# Editing a nanobody against the small subunit of exodeoxyribonuclease 7

The surface this nanobody covers is helical, a stretch of leucine, valine and tryptophan side chains interspersed with charged and polar ones. It belongs to the small subunit of exodeoxyribonuclease 7, our target.

Target sequence: MADQRGERGEGPEESLGYEQARDELLEVVRRLETGGTTLEESLALWERGERLAKVCQRWLDGARARLDAALAAEEPAAE

Starting nanobody: QVQLQESGGGLVQAGGSLRLSCAASGNILSIPLAGWYRQAPGKERELVAGITGGGNTIYADSVKGRFTISRDNAKNTVYLQMNSLKPEDTAVYYCAVLVILSGGGGALRQYWGQGTQVTVSS

Structure prediction before any mutation:
């Protein structure tokens, strides 16, 4: 898909820290599980969940990269 | 670490049926959300169907009444039954799961399958 230029995250979710994004995503899941939402509400919740999942993913990918670098630094010292 | 194994794609004539499977393995505590997405040539990836851990479902308008998402929690597997297939359904289909990891303080991570081609000939 083409439209990546100049646009940084569109919702307020893009500014969340990991724990905040995780907790909000779990709340989206809870609301979808409860049911009783209209089709439009369910689609909006799903789309918000997608945005929150991307936020969580970015945080975890950053943490994983730091962990991998630390583990790679330990490998030459072999126990 | 979580791996997804997708299967069930292929070539089928219009009006036919296919069933996609996505089996998740690894350090999985639970899968609170799972979904199937598709991407046709030259188009953006779009949600086809989603399902919660408790079985509530959501569908794209273009597949309602024709596709059914389901899951087997014991096998950590998500299915997409595709009936009354149309040439417009031709795309690469991707499984995506939101996973609560075991042993990681409840880390919540999304995983994507490699994609499986579905081709519907007229």
């Amino acid at each position: 898909m083409a439209d990546q230029r100049g646009e940084r995250g569109e919702g307020p979710e893009e500014s969340l820290g990991y724990e905040q994004a995780r907790d909000e995503l779990l709340e989206v899941v809870r609301r979808l599980e409860t049911g009783g939402t209209t089709l439009e509400e369910s689609l909006a919740l799903w789309e918000r969940g997608e945005r929150l999942a991307k936020v969580c993913q970015r945080w975890l990918d950053g943490a994983r990269a730091r962990l991998d670098a630390a583990l790679a630094a330990e490998e030459p010292a072999a126990e | 670490q979580v791996q997804l194994q997708e299967s069930g794609g292929g070539l089928v004539q219009a009006g036919g049926s296919l069933r996609l499977s996505c089996a998740a393995s690894g350090n999985i505590l639970s899968i609170p959300l799972a979904g199937w997405y598709r991407q046709a040539p030259g188009k953006e990836r779009e949600l086809v169907a989603g399902i919660t851990g408790g079985g509530n479902t959501i569908y794209a308008d273009s597949v309602k009444g024709r596709f059914t998402i389901s899951r087997d929690n014991a096998k950590n597997t998500v299915y997409l039954q595709m009936n009354s297939l149309k040439p417009e359904d031709t795309a690469v289909y991707y499984c995506a799961v939101l996973v609560i990891l075991s042993g990681g303080g409840g880390a919540l991570r999304q995983y994507w399958g490699q994609g499986t081609q579905v081709t519907v000939s007229s």

Every structure and binding outcome here comes from computation, not measurement. Residues are numbered sequentially along each chain, not by an antibody convention.

At the start, the binder's CDR1 rests on target V29, L32 and W46. Its CDR2 reaches target L32, E33, S42, L43 and W46, while CDR3 runs from target Y18, R22, L25 and L26 across to Q57, L60 and D61. The framework joins in at target W46 and E50.

Each trial edits the incumbent, the best design so far, and is compared with it. All edits are to the binder.

## Trial 1

Q: Does G50R, in CDR2, make the binder stickier to the target?

A: No, it is predicted to be far less sticky. Binder G50 only grazes target W46, and with arginine the complex has no reliable pose. Glycine has no side chain, so a plausible reading is that this spot lacks room for a long, charged one.

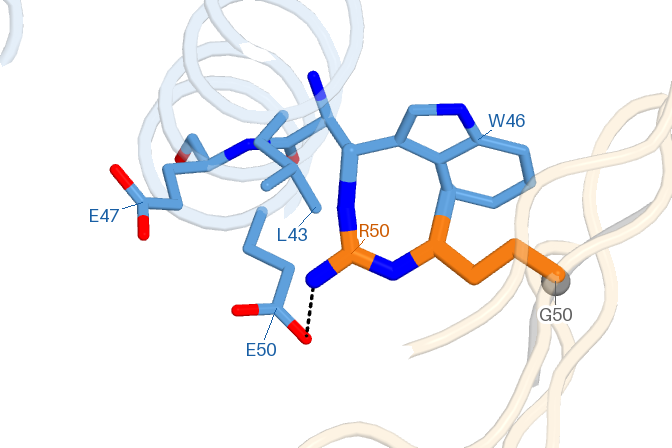
G50R near target L43, W46, E47 and E50, with the old side chain gray, the new one orange and target residues blue. The close-ups each come from a single predicted structure, whose polar contacts are dashed; the discussion ignores those that don't recur across predictions.

## Trial 2

Q: True or false: with G50L, the binder no longer binds as well as the incumbent.

A: True, it is predicted to bind far less well. Leucine is uncharged and might seem a natural partner for target W46, yet glycine's light touch again gives way to an uncertain pose. That points toward bulk, more than charge, as the difficulty.

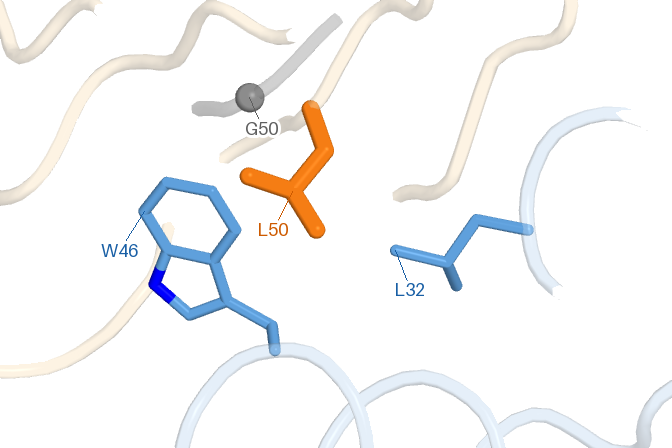
G50L with target L32 and W46.

## Trial 3

Q: Do I58Y in CDR2 and L108F in CDR3 together damage binding?

A: They do; predicted binding suffers. Binder I58 lies against target S42, L43 and W46. Tyrosine gives up L43, but packs on target L32 and hydrogen-bonds to its backbone. At binder 108, phenylalanine keeps target L25 and L26 while losing R22 and the backbone hydrogen bond to Y18. Either ring may fit poorly, and the pairing cannot tell us which.

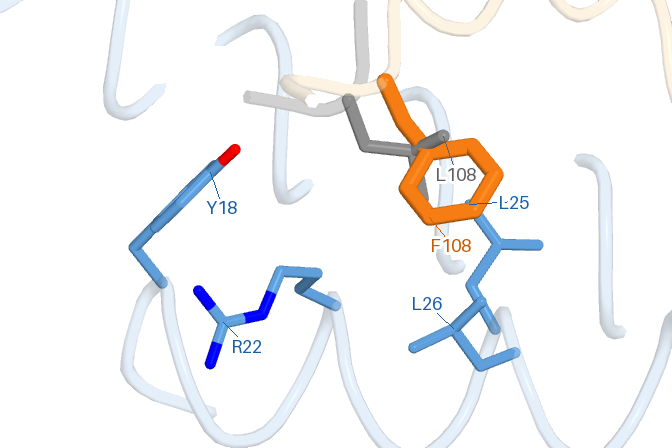
L108F with target Y18, R22, L25 and L26.

## Trial 4

Q: What is the effect of G54R, in CDR2, on predicted binding?

A: Positive. Binder G54 offers target E33 only a backbone hydrogen bond. Arginine keeps that bond, packs along the glutamate and forms a salt bridge with it. Nearby, binder N56 trades its hydrogen bonds to the backbone of target L32 and E33 for packing on E33. A long, positive side chain beside an acidic one is the likely source of the gain. G54R joins the incumbent.

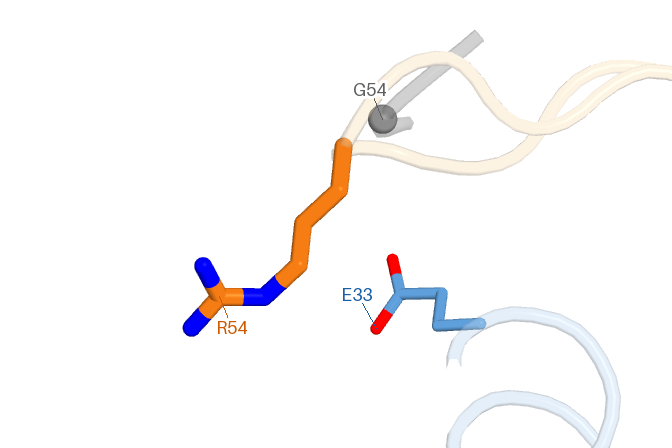
G54R with target E33.

## Trial 5

Q: Do L33H in CDR1 and L108F make the binder stickier?

A: No, the prediction is much less sticky. Binder L33 normally nestles against target V29 and W46, and binder L108 against target R22, L25 and L26. The variant cannot be placed with confidence. A polar histidine in a greasy site is a reasonable suspect, but L108F shares the suspicion.

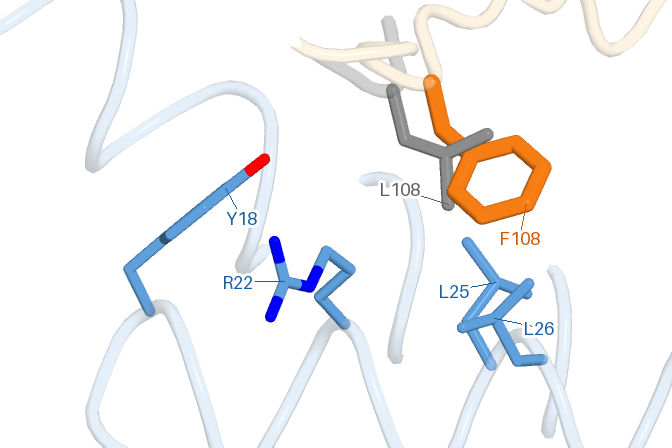
L108F alongside target Y18, R22, L25 and L26.

## Trial 6

Q: True or false: with L33I, the binder no longer binds as well as the incumbent.

A: True, it is expected to bind less well. Isoleucine touches target V29 and W46 just as leucine does, and binder N56 regains its hydrogen bonds to the target backbone, so the contacts do not explain the drop. Perhaps branching closer to the main chain spoils the fit.

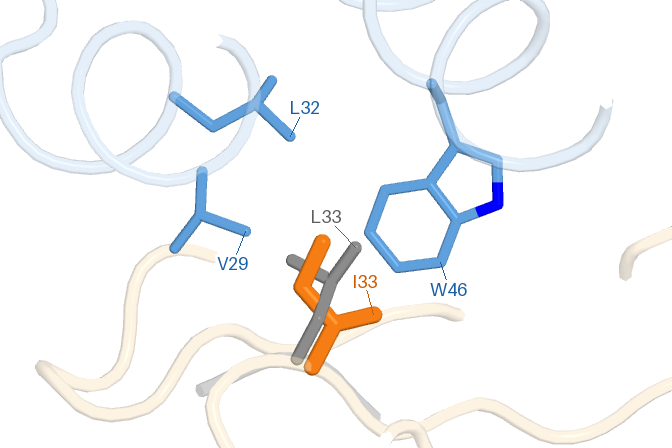
L33I with target V29, L32 and W46.

## Trial 7

Q: Does P32L, in CDR1, damage binding?

A: It doesn't; predicted binding is stable. Proline and leucine both pack on target V29. Binder L33 picks up target L32 and binder N56 recovers its hydrogen bonds, while binder R54 loses its salt bridge and binder L108 its bond to target Y18. These shifts may roughly cancel. The incumbent keeps proline.

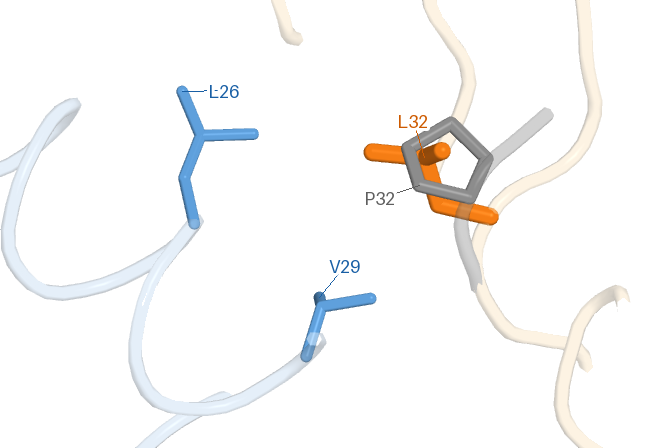
P32L with target L26 and V29.

## Trial 8

Q: What does I58F do to predicted binding?

A: Negative. Like tyrosine before it, phenylalanine keeps target S42 and W46, gains target L32 and lets go of target L43. The hydrogen bonds of binder N56 return without rescuing it. With position 58 now edited alone, we can infer that a compact aliphatic side chain suits this patch better than a flat ring.

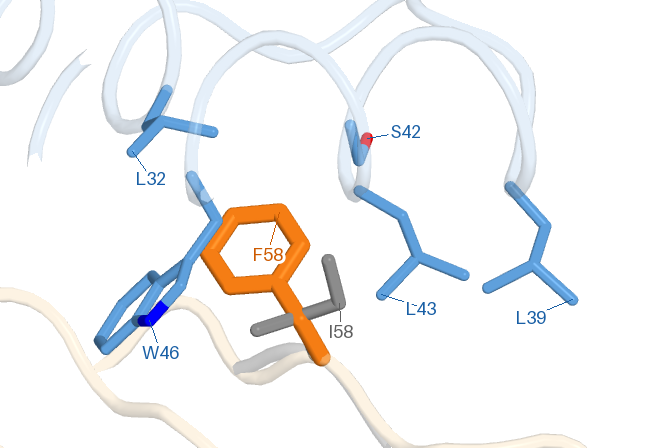
I58F with target L32, L39, S42, L43 and W46.

## Trial 9

Q: Does A34M, in CDR1, make the binder stickier?

A: No, it is modelled as about equally sticky. Alanine and methionine each only brush target W46, so the added length buys no real contact. Binder N56 again bonds to the target backbone, with no evident benefit. Alanine stays.

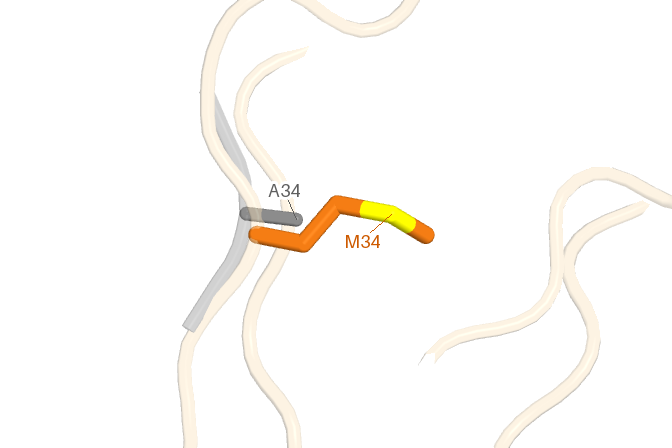
A34M, with no target residue close enough to be drawn.

## Trial 10

Q: True or false: with R54Y, the binder no longer binds as well as the incumbent.

A: True, its computed binding is weaker. Tyrosine preserves the backbone hydrogen bond and the packing on target E33, but cannot form a salt bridge. Binder N56 regains a bond to the backbone of target L32. Since packing survives and the design still slips, arginine's charge probably contributes something that bulk cannot.

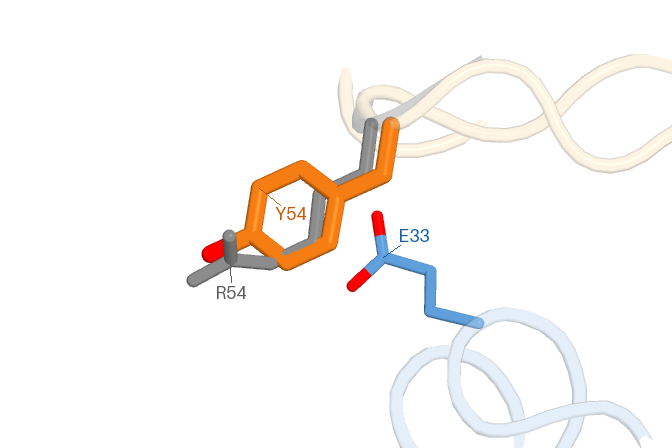
R54Y with target E33.

## Trial 11

Q: Do L33Y and the CDR2 edit N56D damage binding?

A: They do; predicted binding suffers badly. Binder L33 sits on target V29 and W46, and binder N56 on target E33, but the variant yields no trustworthy pose. Tyrosine may crowd the first site, and aspartate may repel the glutamate at the second. Either or both could be responsible.

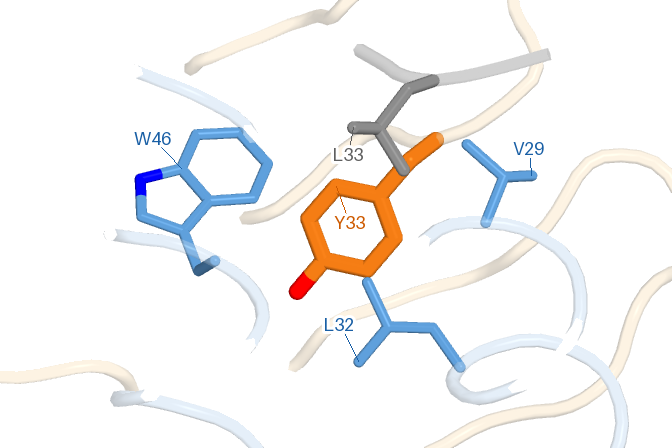
L33Y with target V29, L32 and W46.

## Trial 12

Q: How do G35E in CDR1 and G53D in CDR2 affect predicted binding?

A: Negatively, and by a wide margin. Binder G35 skims target W46, and the backbone of binder G53 hydrogen-bonds to target E33. With both replaced, no convincing arrangement emerges. Each edit adds bulk and negative charge near a target glutamate, E50 or E33, so crowding and repulsion are both plausible.

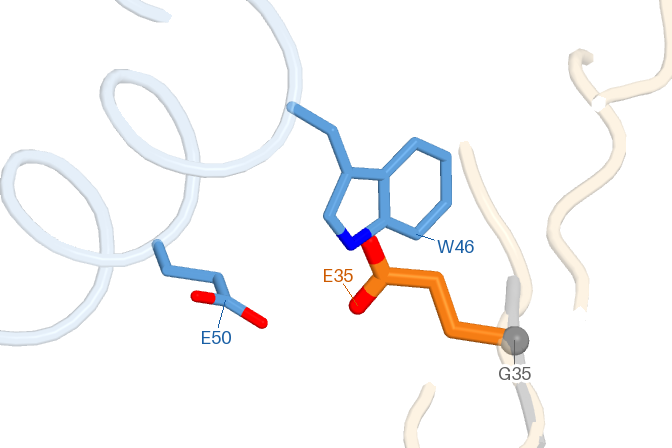
G35E with target W46 and E50, the variant laid onto the earlier design's pose.

## Trial 13

Q: Do L29S in CDR1 and L108I make the binder stickier?

A: Yes, it is predicted to be stickier. Binder position 29 has no lasting target contact as leucine or serine. At binder 108, isoleucine retains the backbone bond to target Y18 and the packing on R22 and L25, releases L26, and adds packing on target Y18 and C56. That repacking is a tempting explanation, but serine could act indirectly through its loop, and neither edit is tested alone. Both join G54R in the incumbent.

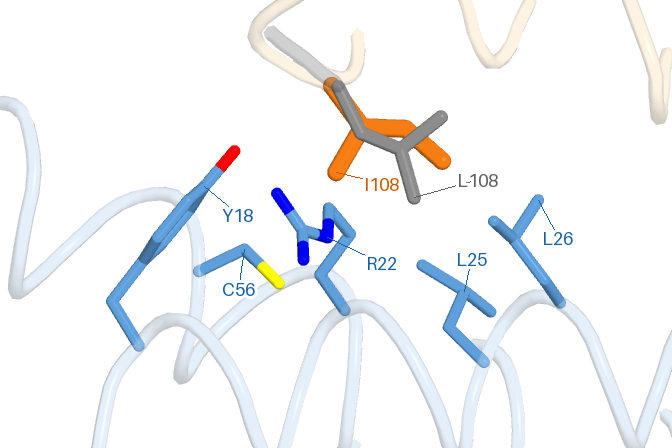
L108I with target Y18, R22, L25, L26 and C56.

## Trial 14

Q: True or false: with N56Y, the binder no longer binds as well as the incumbent.

A: False; it is predicted to bind about as well. Asparagine packs on target E33. Tyrosine does too, and adds packing on target L32 and a hydrogen bond to target S42. There seems to be room for a ring here, though the extra contacts bring no clear gain. The incumbent keeps asparagine.

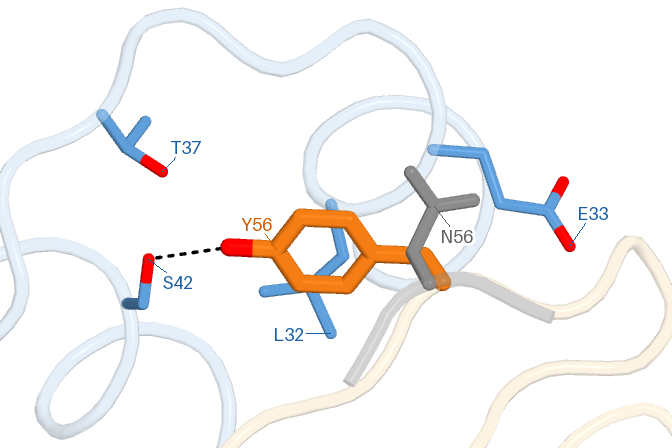
N56Y with target L32, E33, T37 and S42.

## Trial 15

Q: Do the CDR1 edits P32A and G35L damage binding?

A: They do; modelled binding falls sharply. Binder P32 rests on target V29 and binder G35 lies just beside target W46, whereas the variant's placement is uncertain. Alanine may cover the valine too thinly, or leucine may overfill the space at 35. Both replacements of G35 accompany large losses, but each comes with another edit.

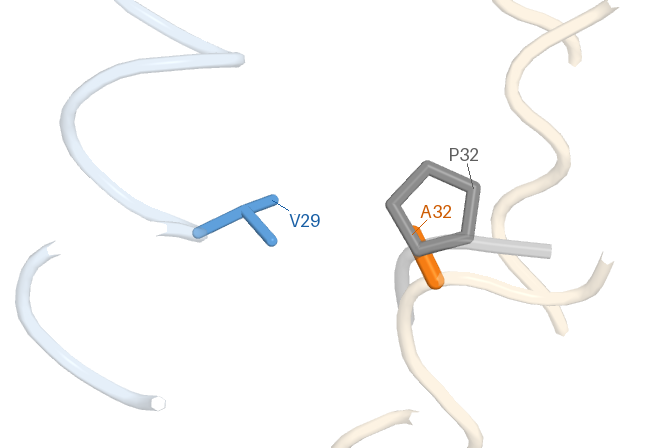
P32A with target V29.

## Trial 16

Q: What is the effect of A34W on predicted binding?

A: Negative. Tryptophan, like alanine, hardly reaches target W46. Binder N56 regains its hydrogen bonds and binder I108 gains target L26, so the contacts leave the loss unexplained. One possibility is that the nanobody can accommodate a flexible methionine here but not a large, rigid ring.

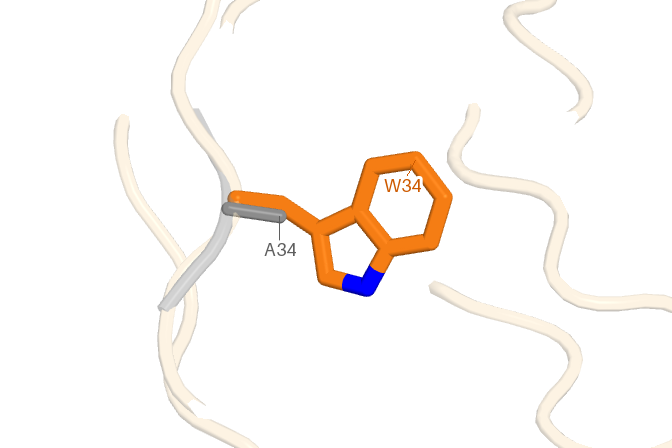
A34W, with no target residue near enough to be shown.

## Trial 17

Q: Do the CDR2 edits G50K and Y59F make the binder stickier?

A: No, it is predicted to be far less sticky. Where glycine only grazes target W46, lysine packs on it and forms a salt bridge with target E50. Binder I108 also gains target L26. However, binder L47 loses target W46, binder I58 loses target S42, and position 59 loses its faint touch on target L39. Lysine may win its contacts by displacing its neighbors, consistent with the earlier edits at 50, though Y59F could contribute.

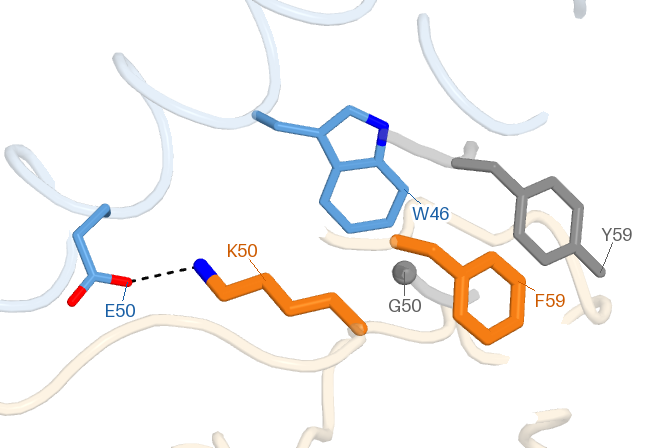
G50K and Y59F with target W46 and E50.

## Trial 18

Q: True or false: with I51Y and G53K, both in CDR2, the binder no longer binds as well as the incumbent.

A: True, the predicted binding is poorer. Binder position 51 stays at the fringe of target W46. Lysine at 53 might be expected to pair with target E33, yet it scarcely touches it, and the hydrogen bonds to E33 from binder 53 and T52 both vanish. Those of binder N56 return. The loop's geometry may depend on glycine, although I51Y could also disturb it.

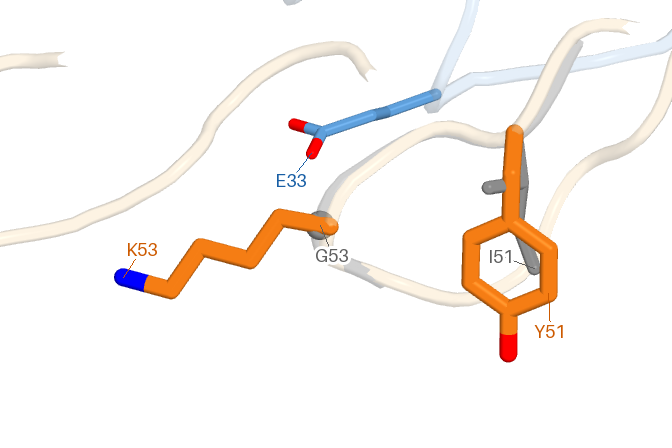
G53K and I51Y with target E33.

## Trial 19

Q: Do A34H and G50A damage binding?

A: They do; computed binding suffers greatly. Histidine at binder 34 remains barely in touch with target W46, while alanine at binder 50 now packs on it. Binder I58 loses target L39, and binder N56 regains its hydrogen bonds. These modest shifts do little to explain so large a drop. Even a methyl group may be too much at 50, but histidine cannot be cleared.

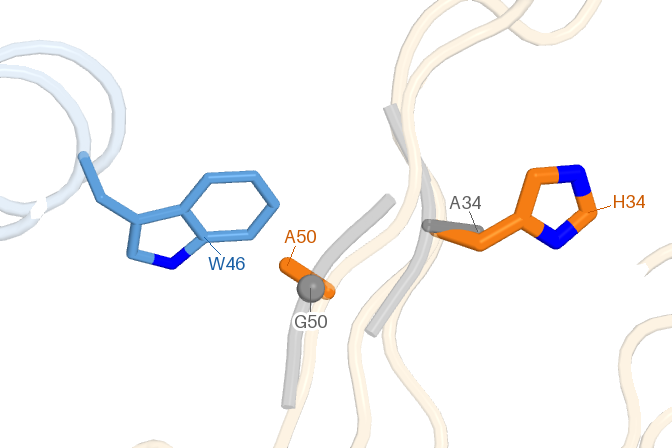
G50A and A34H with target W46.

## What this target wants from a binder

The best design is that of trial 13, carrying L29S, G54R and L108I. It is predicted to bind far better than the start, with moderate confidence in the modelled interface.

Final nanobody: QVQLQESGGGLVQAGGSLRLSCAASGNISSIPLAGWYRQAPGKERELVAGITGRGNTIYADSVKGRFTISRDNAKNTVYLQMNSLKPEDTAVYYCAVLVILSGGGGAIRQYWGQGTQVTVSS

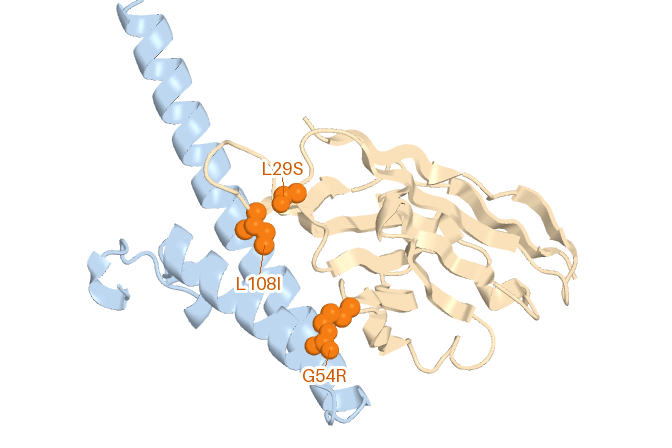
The whole final complex, with the target pale blue, the binder pale orange and the side chains that differ from the start as orange spheres.

Around target V29 and W46, the predictions favor a close, nonpolar fit: leucine at binder 33, proline or leucine at 32, and isoleucine at 58, which also reaches target L39, S42 and L43. Framework Y37 hydrogen-bonds to target W46 and E50, and framework L47 packs on W46, though neither is varied.

At target E33, they favor hydrogen bonds from binder T52 and the backbones of 53 and 54, with arginine at 54. Its charge probably helps, although the salt bridge is absent from the final model. Binder 56 accepts asparagine or tyrosine.

In CDR3, they favor an aliphatic residue at binder 108 against target Y18, R22, L25 and C56, with isoleucine preferred in the company of S29. Among the unedited positions, binder L98 covers target L25, binder A107, R109 and Q110 meet target A53, Q57 and L60, and R109 pairs with target D61.

The predictions argue most strongly against replacing binder G50, and also against rings at 58 and tryptophan at 34. On the weaker evidence of paired edits, they discourage replacing G35 or G53, putting rings at 33 or 108, and adding acidic residues near the target's glutamates. Across this surface, they favor side chains that fit the available space over ones that simply add contacts.